# Substitutions in a minibinder against an AA1-like protein

The target is an AA1-like domain-containing protein from Hypoxylaceae.

Target sequence: MKTVAALSSLLLLGATSATYIPVAERQVQAPTELDVSSFSANTEPHGTGAFISFNVAAPNAVSTTCSYSDHSSVSELPSVSLRPCDDAAVEWEFRQDPSQPGSEGRYRVVITYAYDGAKKVAGYHEWPASDFPLQNLGSTVATRYSGEPDFVISNLS

Starting binder sequence: SAKRRRRYIQLMQGFFNIYFDMYPELDKKVAELVKRGASEEELDELMEEAFDRFFEEFAKEMPDLSDEEYDEMYELFRAFFEDFLEYIVENA

Every structure and binding outcome described here is computed, not measured.

Trial 1 makes the substitution F16->W in the binder's first helix, where the phenylalanine rests against the target's N42 and F51. The variant is predicted to bind more tightly and becomes the template, the design on which further substitutions are made. Tryptophan keeps both contacts and also reaches the target's loop residues E44 and P45, although binder R6 loses a hydrogen bond to target N55. The larger ring probably helps by covering more of this surface.

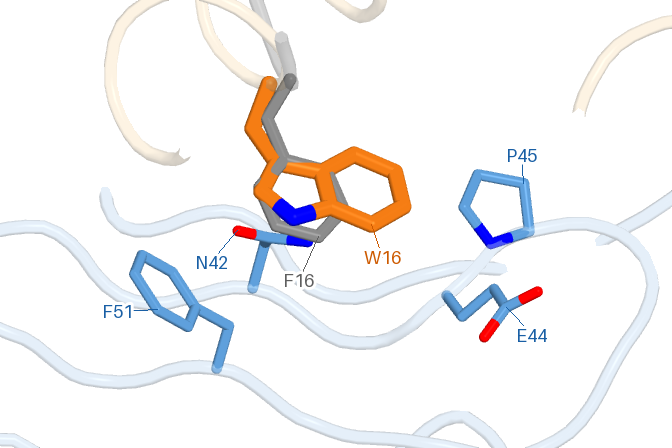
F16->W beside target N42, E44, P45 and F51, with the old side chain in gray, the new one in orange and target residues in blue. In every panel, a dashed line is a polar contact in that particular model; the description keeps to bonds found in a majority of the models.

Trial 2 tries W16->K, replacing the ring that now spans target N42, E44, P45 and F51. It scores far below the template, and no reliable bound arrangement emerges. Lysine could in principle pair with E44, but a thin, charged chain seems a poor replacement for a broad ring.

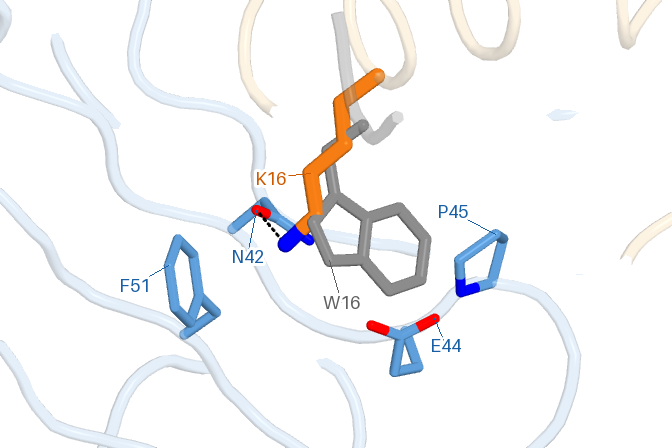
W16->K with target N42, E44, P45 and F51.

Trial 3 moves to the binder's third helix with F84->M, where the phenylalanine lies against target H46. This comes out far ahead in the prediction, and M84 joins W16 in the template. Methionine only grazes H46, but binder Y23 gains contacts with target P45 and T140, and binder P24 with target L137. The benefit may be indirect, with a more flexible side chain letting the first helix settle against the target's loops.

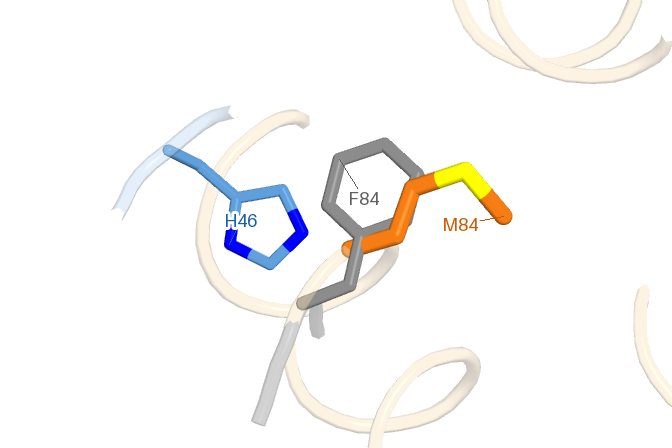
F84->M beside target H46.

Trial 4 makes F80->R, also in the third helix, replacing a ring that leans on target E44. The variant is predicted to bind more weakly than the template, even though arginine forms a salt bridge with E44. Charged groups give up favorable interactions with water when they pair, so the bridge may not repay the loss of aromatic packing.

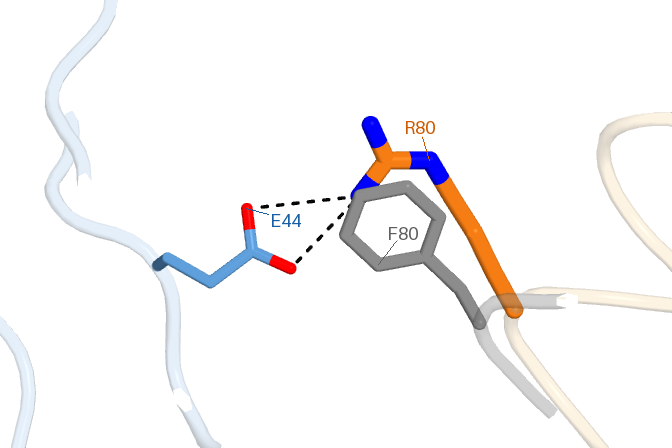
F80->R beside target E44.

Trial 5 combines R5->Y and F20->Q in the first helix. R5 forms a salt bridge with target D86, while F20 sits among target N42, P45, L137, A142 and R144. The pair scores far below the template, with no dependable placement of the binder. Losing either the charge pair or the nonpolar packing could be responsible, and this trial cannot separate them.

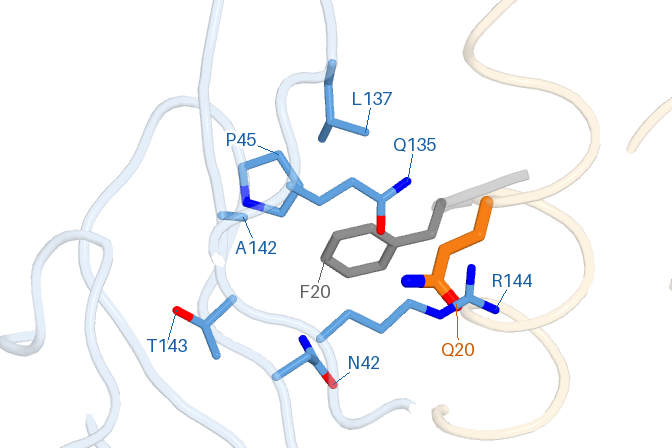
F20->Q, with the variant laid onto the earlier design's pose, among target residues including N42, P45, L137 and R144.

Trial 6 makes F20->Q alone, changing the ring in that same cluster while keeping R5. It too falls far behind in the prediction and yields no trustworthy complex. Glutamine is thus enough to do the damage, probably because its polar amide suits the site between target P45 and L137 poorly. The effect of R5->Y remains unknown.

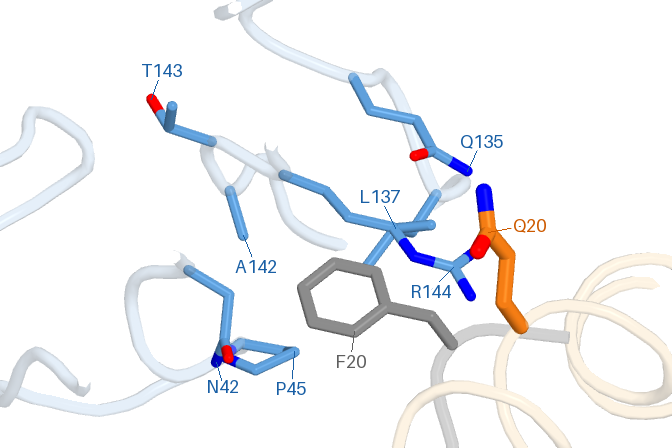
F20->Q alone, laid onto the earlier design's pose, near target N42, P45, L137 and R144.

Trial 7 pairs F80->L with M84->E in the third helix, where F80 contacts target E44 and M84 brushes target H46. Predicted binding is much weaker, and the binder's position is too uncertain to read contacts from. Removing the ring may cost packing, and a new negative charge may be unwelcome near E44, but neither substitution can be singled out.

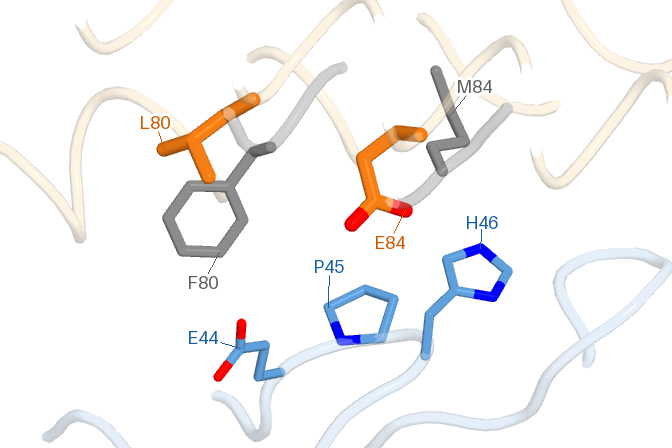
F80->L and M84->E with target E44, P45 and H46.

Trial 8 makes N17->D in the first helix, where asparagine hydrogen bonds to target R144. The variant scores below the template. Aspartate forms a salt bridge with R144 and binder Q13 gains contact with target F51, while binder Y87 loses contact with target S139. As in trial 4, a new charge pair does not pay off, perhaps because a neutral group is easier to accommodate in the interface.

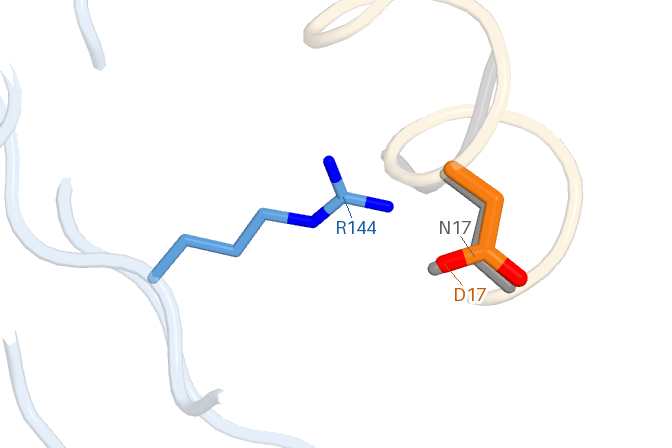
N17->D beside target R144.

Trial 9 tests D27->Y, farther along the first helix. The aspartate lies against target G138 and S139 and hydrogen bonds to both the backbone and side chain of S139. The variant is predicted to bind much more weakly. Tyrosine still touches both residues but makes neither hydrogen bond, and binder Y23 and Y87 lose contact with target P45 and T140, respectively. This loop appears to need a compact polar partner.

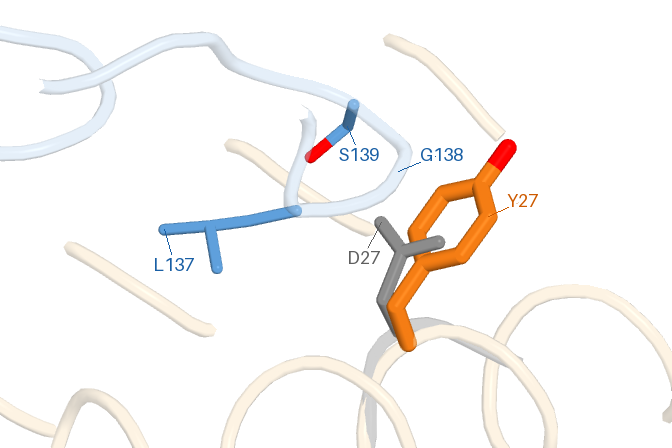
D27->Y with target L137, G138 and S139.

Trial 10 makes F20->Y, adding a hydroxyl to the ring surrounded by target N42, P45, L137, A142 and R144. It comes out far behind in the prediction. Tyrosine retains all those contacts and adds hydrogen bonds to the backbone of target T43 and T143, so the contacts do not explain the result. One possibility is that burying the hydroxyl costs more than its bonds return.

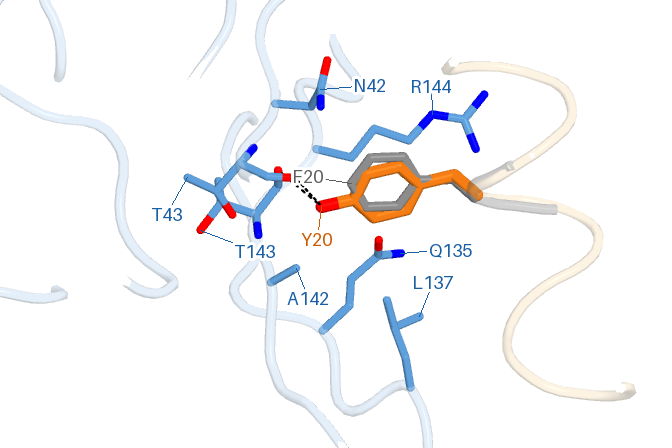
F20->Y, with the old binder laid onto the new pose, near target N42, T43, L137, T143 and R144.

Trial 11 combines W16->V and M84->S, shrinking both the ring over target N42, E44, P45 and F51 and the side chain beside target H46. The design scores far below the template. Valine touches target L7 and N42, and serine only skims H46. Binder F80 gains contact with H46, but binder I9 leaves target T65, and binder N17 and Y19 lose their hydrogen bonds to target R144 and H46. The missing tryptophan is a plausible cause, though it is not isolated here.

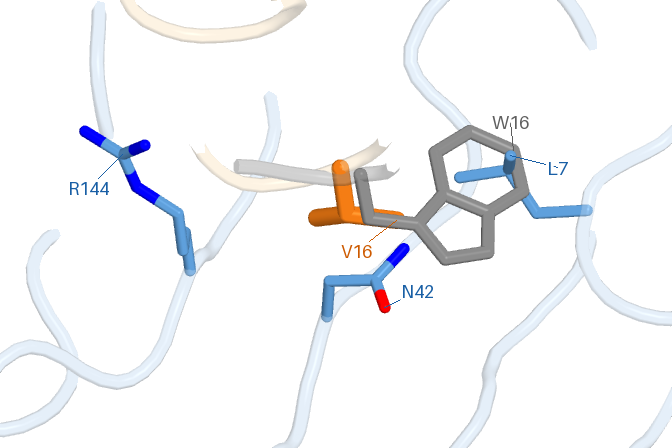
W16->V, with the old binder laid onto the new pose, near target L7, N42 and R144.

Trial 12 changes that same tryptophan alone, with W16->M. Predicted binding is again much weaker. Methionine makes only glancing contact with target N42, P45 and R144. Although binder F80 picks up target H46, binder I9, M12 and N17 lose their respective interactions with target T65, F51 and R144. Being nonpolar is apparently not enough here, and a broad ring may help seat the whole helix.

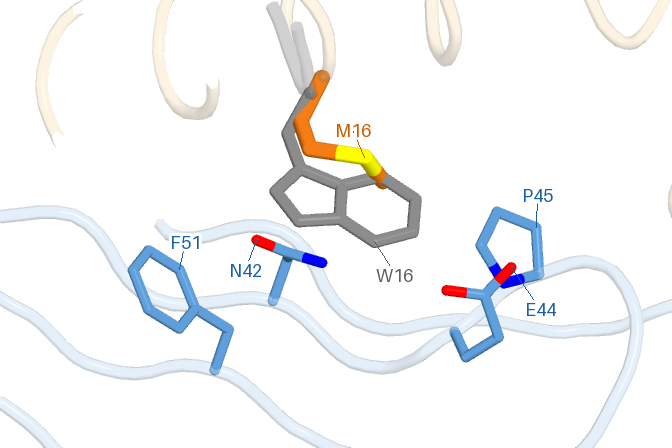
W16->M with target N42, E44, P45 and F51.

Trial 13 makes R6->N near the start of the first helix, where arginine lightly touches target S63 and T65. The variant lands far behind the template in the prediction. Asparagine grazes target T65 and D86, while binder N17 loses its hydrogen bond to target R144 and binder Y23 its contact with target P45. The faint local contacts explain little, but the distant losses suggest a shift of the helix.

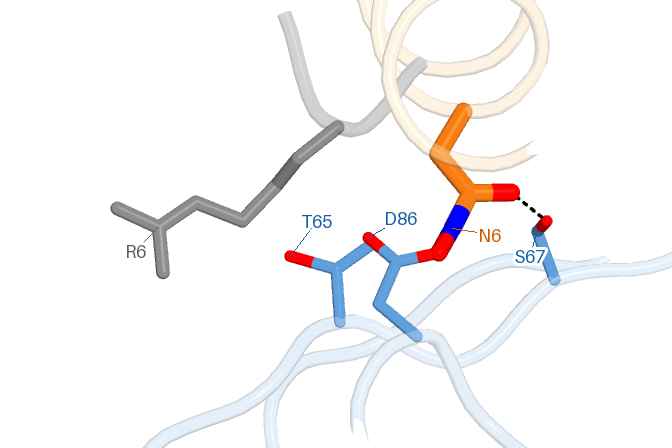
R6->N, with the old binder laid onto the new pose, near target T65, S67 and D86.

Trial 14 pairs A2->K in the first helix with D83->A in the third. A2 has no consistent target contact, and D83 only just reaches target H46. The pair scores below the template. Contacts at both positions stay much the same, but binder Y23 loses target H46 and binder Y87 loses target S139. Both substitutions make the binder more positive, though the cause of the drop is unclear.

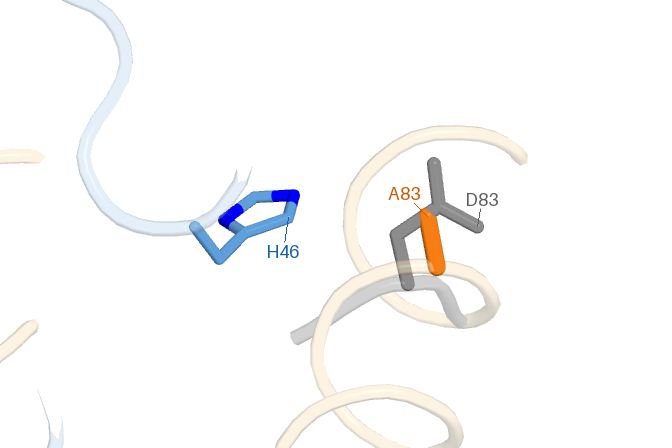
D83->A beside target H46.

Trial 15 tries N17->E, replacing the asparagine that hydrogen bonds to target R144. The variant is predicted to bind much more weakly. Glutamate hardly engages R144, and binder Y87 loses target S139, although binder R6 gains a hydrogen bond to target T65. Together with trial 8, this suggests that negative charge is unhelpful at position 17 and that extra length worsens the fit.

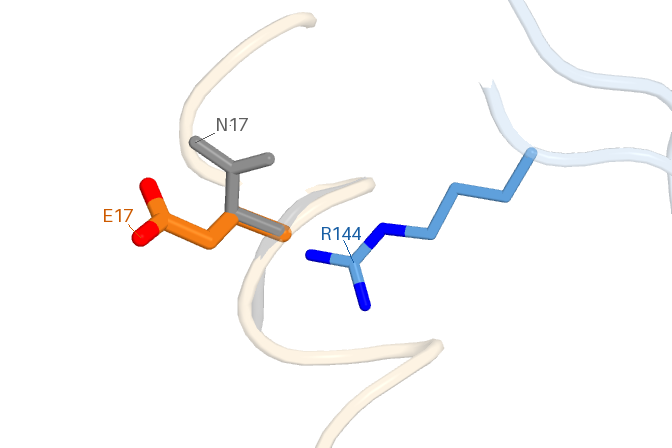
N17->E beside target R144.

Trial 16 makes D27->N, removing the charge from the side chain that hydrogen bonds to target S139. It scores about level with the template, which keeps D27. Asparagine preserves the hydrogen bonds to S139 and the contact with target G138, and binder Q13 gains contact with target F51. Set beside trial 9, this suggests that size and hydrogen bonding matter more here than charge.

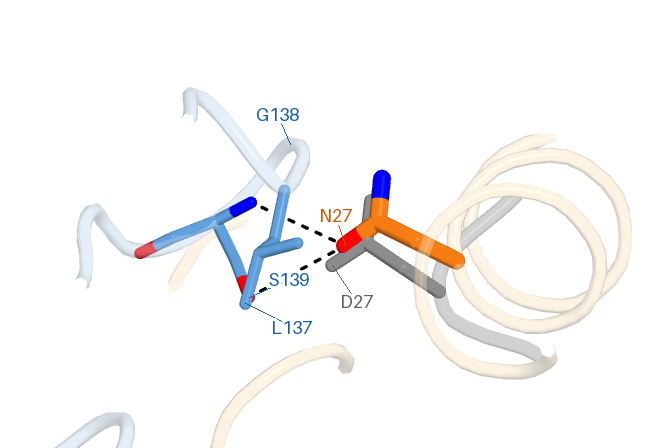
D27->N with target L137, G138 and S139.

Trial 17 combines I9->V and F20->I in the first helix. I9 rests on target F51, S53 and T65, and F20 on target N42, P45, L137, A142 and R144. The pair comes out ahead in the prediction, and both substitutions enter the template. Valine keeps only T65, while isoleucine keeps all of the ring's partners except A142. These reduced contacts do not explain the gain, and neither substitution can take sole credit. Given the glutamine and tyrosine results, position 20 seems to need a fully nonpolar side chain, though not necessarily a ring.

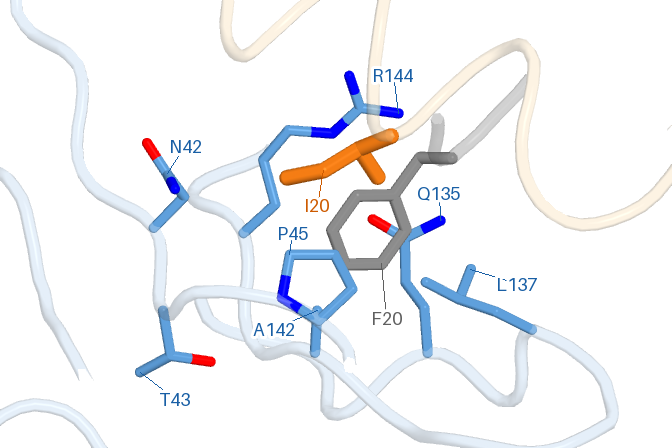
F20->I among target residues including N42, P45, L137, A142 and R144.

Trial 18 makes F80->I on the new template, replacing the third-helix ring that lies against target E44. It scores far below that template. Isoleucine finds no lasting target contact, and binder I20 loses target P45, although binder M84 now rests on target H46. The shorter, branched side chain probably cannot reach the surface that phenylalanine covers.

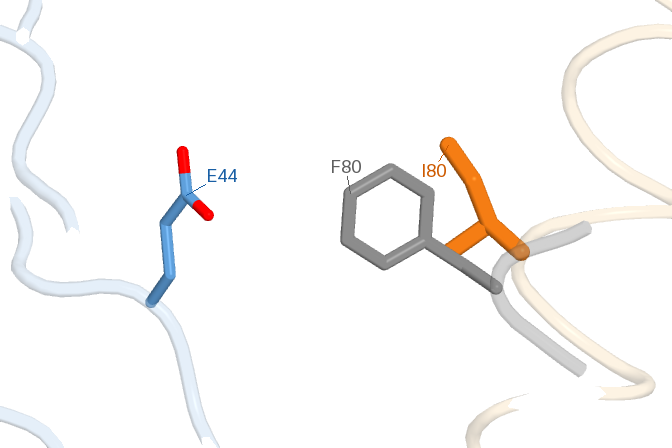
F80->I beside target E44.

The best design overall comes from trial 17. It carries I9->V, F16->W, F20->I and F84->M, has a confidently modelled interface, and is predicted to bind much more tightly than the starting binder.

Final binder sequence: SAKRRRRYVQLMQGFWNIYIDMYPELDKKVAELVKRGASEEELDELMEEAFDRFFEEFAKEMPDLSDEEYDEMYELFRAFFEDMLEYIVENA

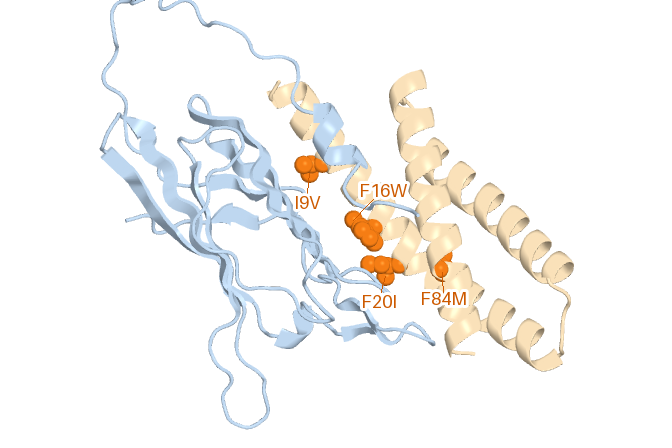
The whole final complex, with the target in pale blue, the binder in pale orange and side chains that differ from the start as orange spheres.

Against this target, the predictions favor a binder whose first helix carries most of the interface. Position 16 does best with a broad aromatic side chain, tryptophan, across target N42, E44, P45 and F51. Position 20 favors nonpolar isoleucine or phenylalanine between target P45 and L137. Short polar residues complete this stretch, with neutral asparagine at 17 facing target R144, and aspartate or asparagine at 27 bonding to target S139. Arginine is preferred to asparagine at position 6, and in the final model it hydrogen bonds to target S63 and T65. On the third helix, the predictions favor phenylalanine at 80 against target E44, and methionine over phenylalanine at 84. Binder M12, Q13, Y19, Y23 and Y87 also line the interface, but their preferences are untested.

The predictions argue against non-aromatic replacements at 16 or 80, polar groups at 20, acids at 17 and a bulky ring at 27. They also caution against judging a substitution by the bonds it adds, since the new salt bridges at 17 and 80 and the new hydrogen bonds at 20 all come with weaker predicted binding.